Antibody Fv variants against the sulfur carrier protein ThiS

The target is the sulfur carrier protein ThiS from Actinomycetes: MNDTKAPLILNGQAEAHAELSVLELIRRETGLALGADGRTAEGTSPGLAAAVNDEVVPRSAWAGTPLQPGDRIELLSAVQGG

The starting Fv, numbered sequentially along each chain: VH: QVQLQESGPGLVKPSETLSLTCTVSGFSLSDAIIHWVRQAPGKGLEWLGVIVDDGATLYNTPFTSRLTISVDTSKNQFSLKLSSVTAADTAVYYCARHIKGRLVHWGQGTLVTVSS VL: EIVLTQSPDFQSVTPKEKVTITCRASQSIGTRLHWYQQKPDQSPKLLIKHATTLESGIPSRFSGSGSGTDFTLTINSLEAEDAATYYCQQHSGLTFTFGQGTKLEIK

The predicted pose of the binder on its target:
């Protein structure tokens, strides 16, 4: 077992662990000024879905979900229908 | 009481667009994760795609060019549109609610037949 | 893409016998494997979640085992009402895959 904090795996790419929530990670990756509810000031979402260790983290839980050492995170940009 | 109910036209002509709705009740749409799954007559289950939260979607690879999944929260409705249909798209179509990686609540399914 | 392969495709079974259905994943999926039962003209019904855990209300004659790539659904004393098609399903984030199904019929 690695005695240092295990890296995060973001979309298949390793990076050093950082003390982030899922929301903070999404802010970093999108550059968007998202509130605690995962929405812009205009009330729109970033058009992303997030999963940690193959489990979906819904937007309402982004702020309350800290990343752990070794977490695998997938951020998916979806094509919006309709 | 959680309920999902699919509805749609029953018969669609080749090359046209199949449109379905899934009307839901008994759970909050703000955290809802809804999948669409179809089943051709006598065949197995085929995953089509998913819509998460307020509209982020992911589609199974064969369908990425033809499939649109959307939500209208004011009507408690999820929608599926599949363009350019052929006889291979004849199936029972289900909507189902995702809870932690599995589909717990299913609609009754609606048969769509693609025929001239 | 993760492929789930079930075995057998079809089995004719006698009540009170032990029945075993397998599901093999093309790569390791940990315990992210779930089992469904589908009776004729009905929607699928979740039986077993996370490889081994019975869903609420499912009779104890059903059990699941396995992790990684090899998974088994067992019906320890088959009842006539268990005649159905059984599917395994995996999830990887938001992406789902179903096995091709195993149909059980009563002799």
């Amino acid at each position: 077992m690695n005695d240092t904090k295990a890296p995060l795996i973001l979309n298949g790419q390793a990076e050093a662990h950082a003390e982030l929530s899922v929301l903070e990670l999404i802010r970093r990756e999108t550059g968007l000024a998202l509130g605690a509810d995962g929405r812009t000031a205009e009330g729109t979402s970033p058009g992303l879905a997030a999963a940690v260790n193959d489990e979906v983290v819904p937007r309402s839980a982004w702020a309350g979900t800290p990343l752990q050492p070794g977490d695998r995170i997938e951020l998916l940009s979806a094509v919006q229908g309709g | 009481q959680v309920q999902l109910q699919e509805s749609g036209p029953g018969l669609v002509k080749p090359s046209e667009t199949l449109s379905l709705t899934c009307t839901v009740s008994g759970f909050s749409l703000s955290d809802a994760i809804i999948h669409w799954v179809r089943q051709a007559p006598g065949k197995g289950l085929e995953w089509l795609g998913v819509i998460v939260d307020d509209g982020a979607t992911l589609y199974n690879t064969p369908f990425t060019s033809r499939l649109t999944i959307s939500v209208d929260t004011s009507k408690n409705q999820f929608s599926l549109k599949l363009s350019s249909v052929t006889a291979a798209d004849t199936a029972v179509y289900y909507c189902a609610r995702h809870i932690k990686g599995r589909l717990v609540h299913w609609g009754q399914g609606t048969l769509v037949t693609v025929s001239s | 893409e993760i492929v789930l392969t079930q075995s057998p495709d079809f089995q004719s079974v006698t009540p009170k016998e032990k029945v075993t259905i397998t599901c093999r994943a093309s790569q390791s999926i940990g315990t992210r494997l779930h089992w469904y039962q589908q009776k004729p003209d009905q929607s699928p019904k979740l039986l077993i979640k996370h490889a081994t855990t019975l869903e609420s209300g499912i009779p104890s004659r059903f059990s699941g085992s396995g992790s990684g790539t090899d998974f088994t659904l067992t019906i320890n004393s088959l009842e006539a009402e268990d005649a159905a098609t059984y599917y395994c399903q995996q999830h990887s984030g938001l992406t789902f895959t179903f096995g091709q199904g195993t149909k059980l019929e009563i002799k």

All structures and binding changes described here come from computation, and none has been checked by experiment.

1. Problem: With the starting Fv as the template, what does heavy A56P + L58K do? Solution: It is predicted to boost binding greatly, and this design becomes the template. Heavy A56 only grazes target G47, L48 and A49, whereas proline rests against them. Heavy K58 gives up the leucine's faint contact with target L76 and A78, and heavy D53 loses a hydrogen bond to the target R59 backbone. The proline's fit is the likelier cause, although neither mutation is tested alone.

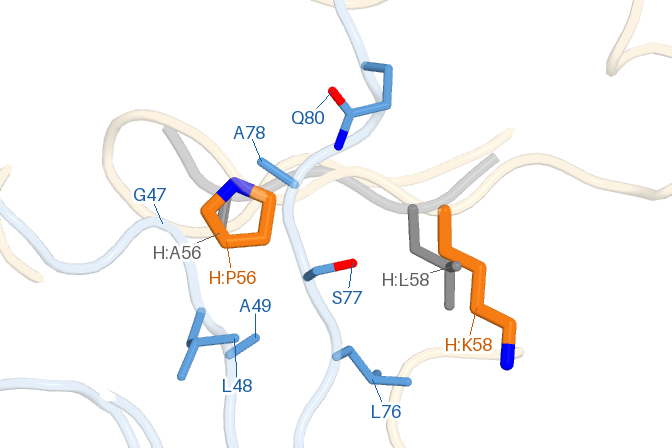
Heavy A56P + L58K near target G47, L48, A49, L76 and A78, with old side chains gray, new ones orange and target residues blue. Each close-up shows one of several predicted models, with close polar atoms joined by dashes; the text counts only contacts that most of the models share.

2. Problem: How does light R32L fare? Solution: Predicted affinity decreases, so the template stays. Arginine and leucine both lie against target D54, but only arginine forms a salt bridge with it. Light H91 also stops packing against target E55. This acidic loop appears to prefer a positive partner.

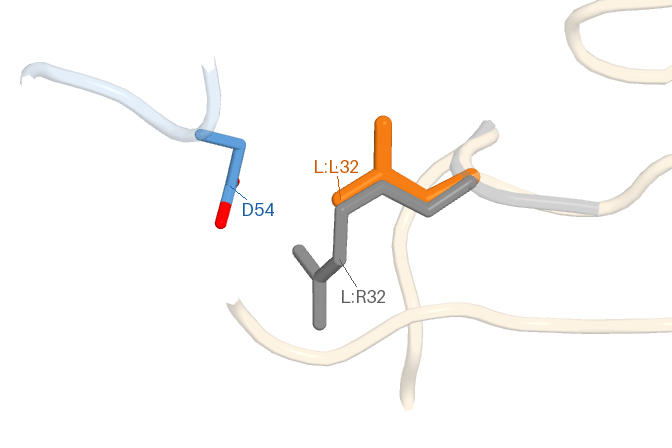
Light R32L beside target D54, with the old binder superimposed on the new pose.

3. Problem: What follows from heavy I33W + light S92R? Solution: The pair is strongly disfavored by the calculation and is dropped. In the template, heavy I33 sits against target V56 and light S92 skims target D54. The new design cannot be placed reliably on the target, so its contacts are unknown. Tryptophan may be too bulky beside target V56, but either mutation could be responsible.

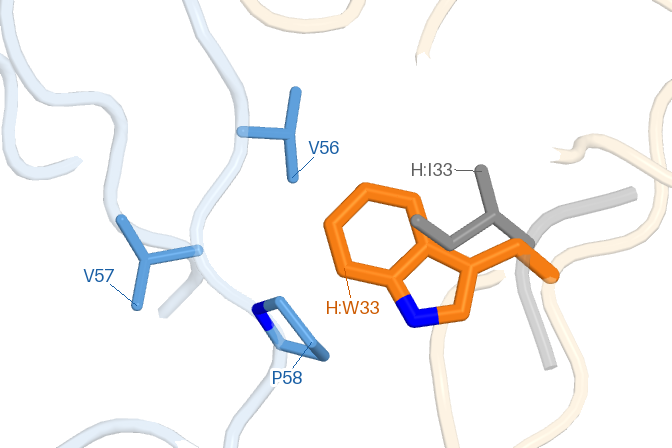
Heavy I33W with target V56, V57 and P58.

4. Problem: Does light S92H help or hurt? Solution: It is predicted to diminish binding, and serine stays. Histidine packs against target D54 and hydrogen-bonds to it, where serine hardly reaches. These added contacts do not explain the loss, a reminder that more contact need not mean a better design.

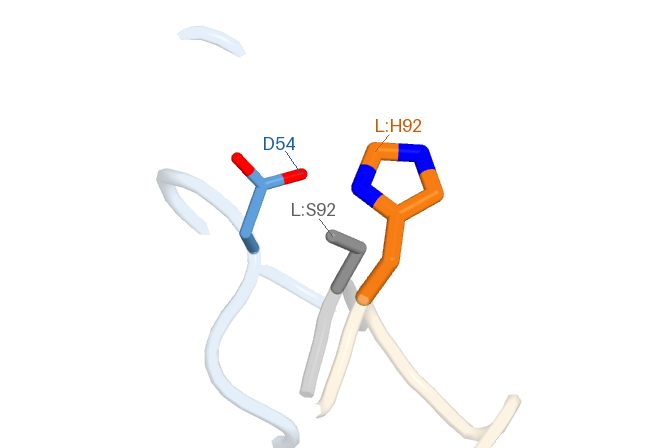
Light S92H beside target D54.

5. Problem: What is the effect of heavy S30K? Solution: Predicted affinity is about the same, and the template is retained. Serine only brushes target R59, and lysine finds no lasting partner, although neighboring heavy D31 gains packing against target S60. The serine seems to offer little that can be lost.

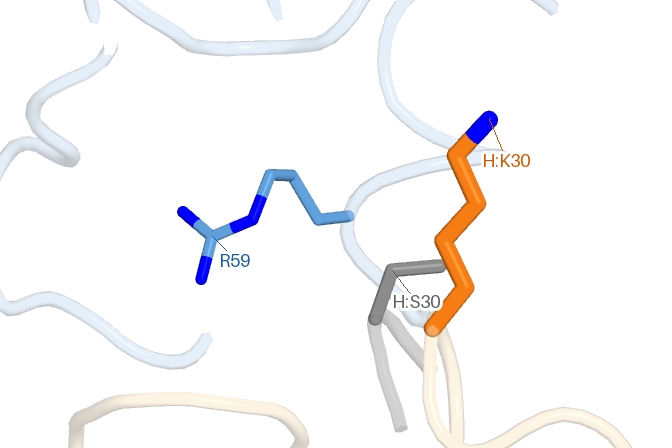
Heavy S30K near target R59.

6. Problem: What about heavy S30D at the same position? Solution: This is a predicted gain, and the design becomes the template. Aspartate replaces the marginal serine contact with salt bridges to target R39 and R59, and its backbone hydrogen-bonds to target R59. Heavy D31 adds packing against target S60 and a hydrogen bond to the target R59 backbone. Since lysine makes no difference here, the benefit probably comes from pairing a negative charge with the arginines.

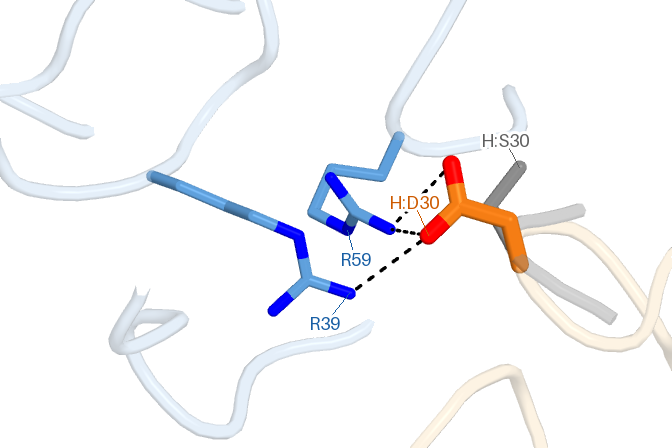
Heavy S30D with target R39 and R59.

7. Problem: How does heavy D30F + light S92D compare with the template? Solution: Predicted affinity decreases sharply, and neither mutation is kept. Phenylalanine scarcely meets target R39 and R59, so the salt bridges from heavy position 30 vanish, while light D92 puts a negative charge near target D54. Heavy D54 also switches its salt bridge from target R39 to R59. Lost attraction and added repulsion may both contribute.

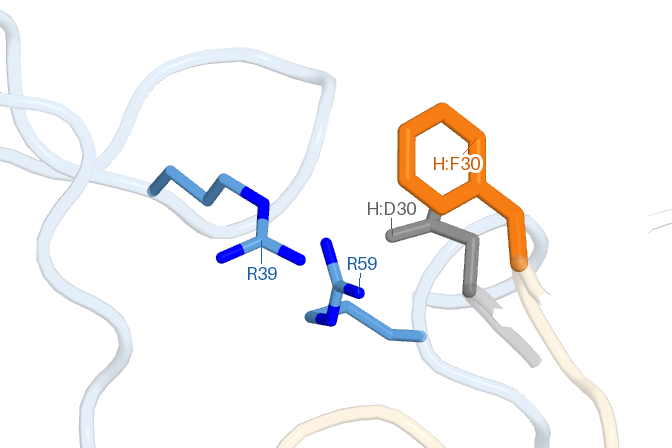
Heavy D30F with target R39 and R59.

8. Problem: What happens with heavy D30Y + D54K + G55V? Solution: A large predicted loss leaves the template in place. Tyrosine forfeits the salt bridges of heavy D30, and lysine keeps neither the bridge from heavy D54 to target R39 nor its hydrogen bond to target S45. Valine gains contact with target G47 and A78, but heavy P56 shifts from target G47, L48 and A49 toward A78 and V79. Stripping acids from beside the target's arginines is a plausible cause, though the mutations are not separated.

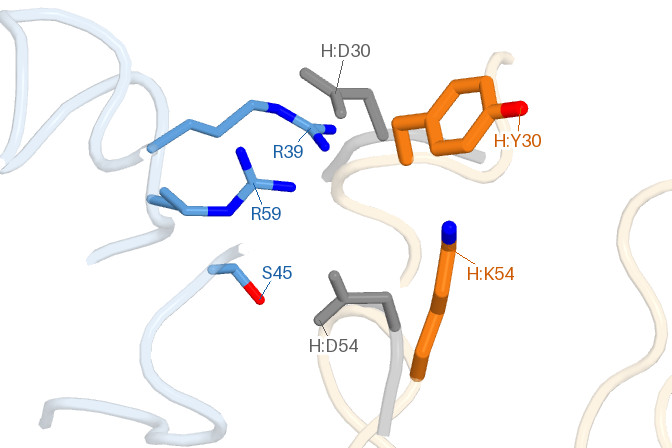
Heavy D30Y + D54K with target R39, S45 and R59.

9. Problem: How does the calculation treat light R32Y? Solution: It is disfavored, and arginine remains. Tyrosine preserves packing against target D54 but not the salt bridge. Removing the positive charge near target R72 and gaining a hydrogen bond from light S92 to target D54 apparently fail to compensate. Together with the leucine result, this points to the value of the charge pair.

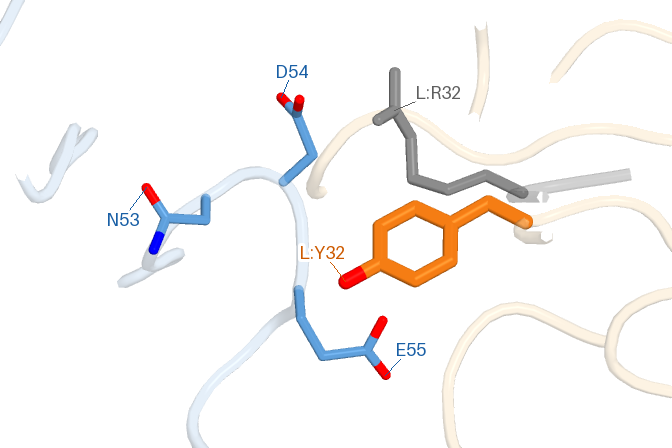
Light R32Y with target N53, D54 and E55.

10. Problem: What does heavy I33V + V52H + D53F do? Solution: It is predicted to diminish binding greatly and is set aside. The shorter valine nearly loses touch with target V56, while histidine maintains the contact with target A49. Phenylalanine trades a salt bridge to target R59 for packing against target P58, R59 and W62. The bridge from heavy D54 to target R39 also goes, as does the backbone pairing of light G93 with target D54. The new packing seems a poor exchange, but no single mutation can be blamed.

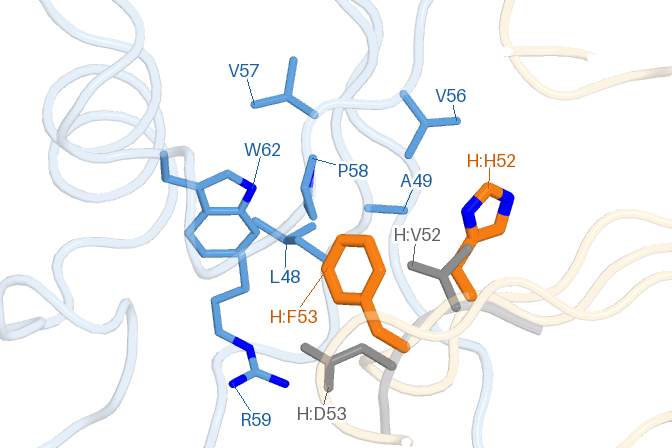
Heavy V52H + D53F with target A49, P58, R59 and W62.

11. Problem: What is the outcome of heavy T57I + light T52S + light L94F? Solution: Predicted affinity increases, and all three mutations enter the template. Light L94 leans only on target V56, whereas phenylalanine also covers strand residues A49, A50, A51, E74 and L76 of the target. Heavy position 57 stays peripheral, light position 52 has no stable contact before or after, and heavy P56 adds contact with target L76. An aromatic ring on this largely nonpolar surface is the most plausible explanation, though it is not tested alone.

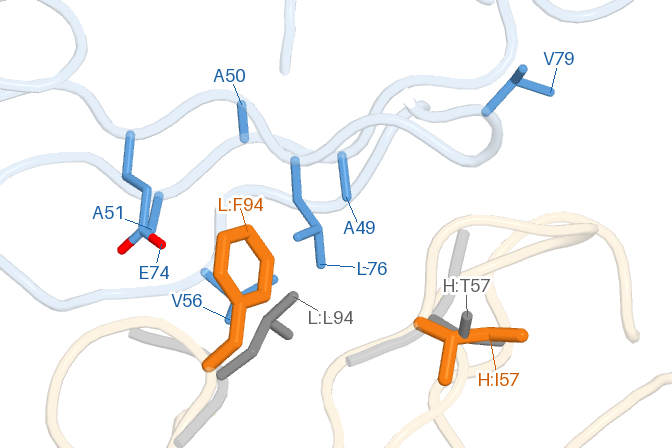
Light L94F + heavy T57I with target A49, A50, A51, V56, E74 and L76.

12. Problem: How does heavy D54E + heavy G55W + light G93N fare? Solution: Predicted binding is essentially unchanged, so the template stands. Glutamate keeps the bridge to target R39 and adds target R59, while heavy D53 loses its own bridge there. Tryptophan takes over hydrogen bonding to target S45 and lies against target P46, G47 and A78. Asparagine retains the glycine's backbone pairing with target D54 and reaches target A51 and E74. The contacts do not show why this richer interface brings no net gain.

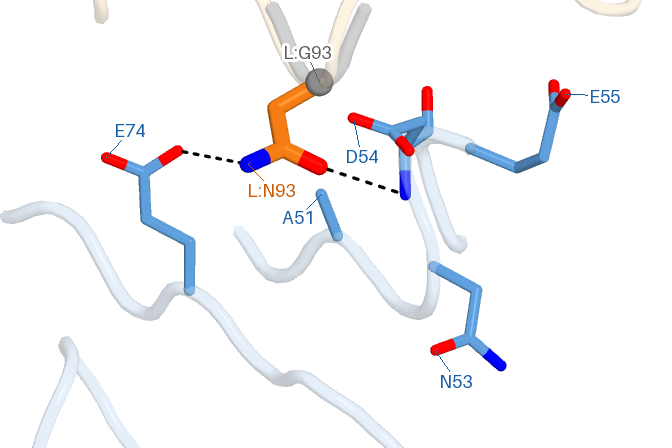
Light G93N with target A51, D54 and E74.

13. Problem: Does heavy D31M help or hurt? Solution: The result is a predicted loss, and aspartate is kept. Heavy D31 nestles against target P58 and S60, hydrogen-bonding to the S60 side chain and the backbone of target R59 and S60. Methionine retains only the packing against target S60. This helical spot probably prefers a short, polar hydrogen-bond partner.

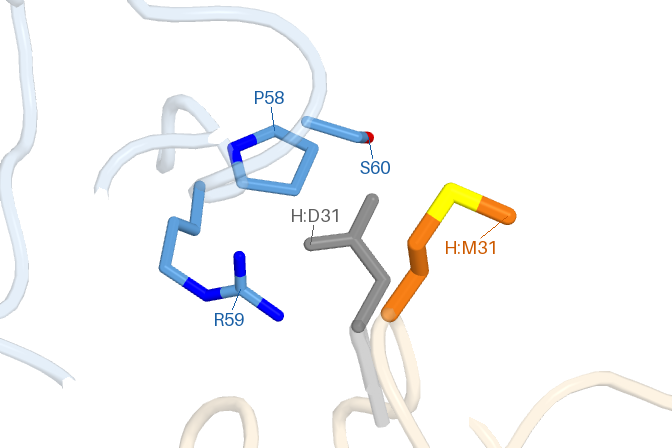
Heavy D31M with target P58, R59 and S60.

14. Problem: What follows from heavy D30Q + heavy I33E + light S92H? Solution: The calculation strongly disfavors this design, and it is not carried forward. Glutamine loses the salt bridges to target R39 and R59. Glutamate still touches target V56 but sets a charge against a nonpolar side chain, and histidine, already disfavored alone, again hydrogen-bonds to target D54. All three may contribute, and a new salt bridge from heavy K58 to target E74 does not rescue the design.

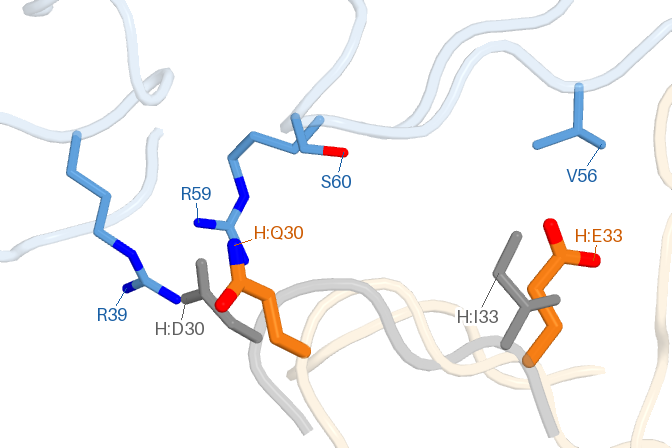
Heavy D30Q + I33E with target R39, V56, R59 and S60.

15. Problem: What is the effect of light G93H + F94R? Solution: Predicted affinity decreases steeply, and the template is unchanged. Light G93 pairs with the target D54 backbone and light F94 covers the patch around target A51, V56 and L76, but the new design yields no trustworthy model of the complex. Burying arginine on that patch could be costly, as could crowding by histidine, though both ideas remain conjecture.

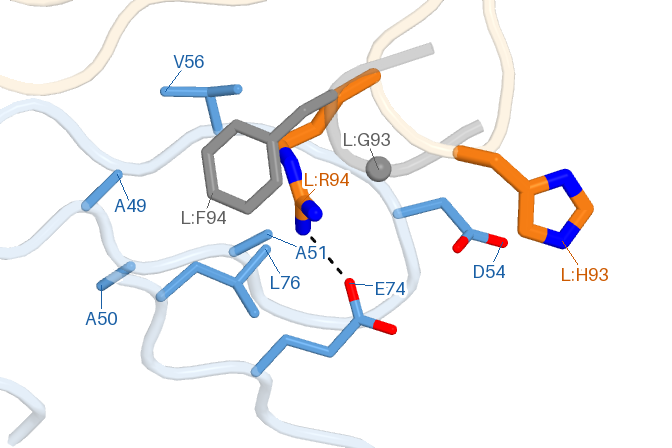
Light G93H + F94R with target A49, A51, D54, V56, E74 and L76.

16. Problem: How does heavy D31S compare with the template? Solution: It is predicted to leave binding about level and is not adopted. Of the aspartate's contacts, serine keeps a hydrogen bond to the target S60 backbone. Heavy D53 picks up contacts with target P58 and the R59 backbone, and the salt bridge it made to target R59 passes to heavy D54. The contrast with methionine suggests that small size and hydrogen bonding matter more here than charge.

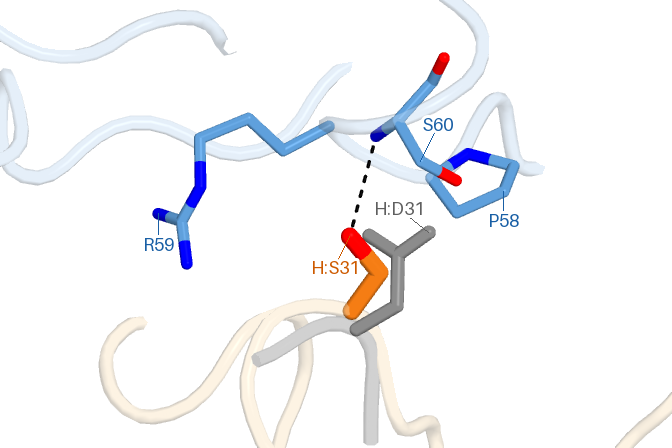
Heavy D31S with target P58, R59 and S60.

The best design overall is design 11, which carries heavy S30D + A56P + T57I + L58K and light T52S + L94F. It shows a large predicted gain over the starting Fv, and its interface is modelled with confidence.

Its sequence is: VH: QVQLQESGPGLVKPSETLSLTCTVSGFSLDDAIIHWVRQAPGKGLEWLGVIVDDGPIKYNTPFTSRLTISVDTSKNQFSLKLSSVTAADTAVYYCARHIKGRLVHWGQGTLVTVSS VL: EIVLTQSPDFQSVTPKEKVTITCRASQSIGTRLHWYQQKPDQSPKLLIKHASTLESGIPSRFSGSGSGTDFTLTINSLEAEDAATYYCQQHSGFTFTFGQGTKLEIK

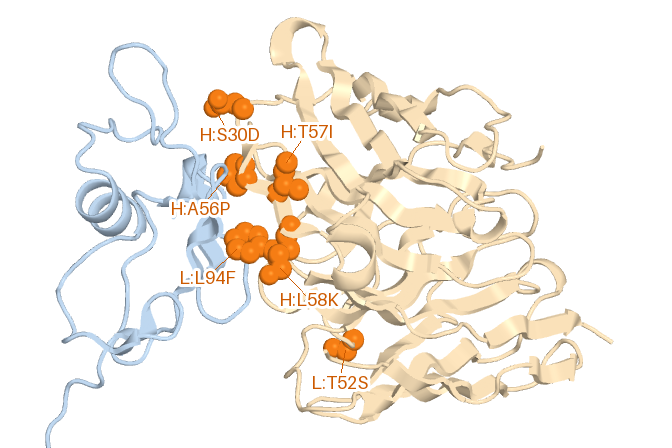
The whole final complex, with the target pale blue, the binder pale orange and the side chains that differ from the start as orange spheres.

The predictions favor a binder that matches the target's charged patches and covers its nonpolar surface. Acidic side chains at heavy 30, 53 and 54 engage target R39 and R59, and a small hydrogen-bonding residue at heavy 31 suits target S60. On the acidic loop, light R32 and the backbone of light 93 hold target D54, while light H91 meets target E55. The favored nonpolar contacts come from heavy I33 and H98 on target V56, heavy V52 on target A49, heavy P56 along target G47 to A49, and an aromatic light F94 across the strands, although these assignments rest on combined mutations or modelled contacts alone.

The calculations argue against trading salt bridges for hydrophobic or aromatic contact, and against methionine at heavy 31 or histidine at light 92. Less directly, they warn against bulk or charge at heavy 33, arginine at light 94, and an acid beside target D54.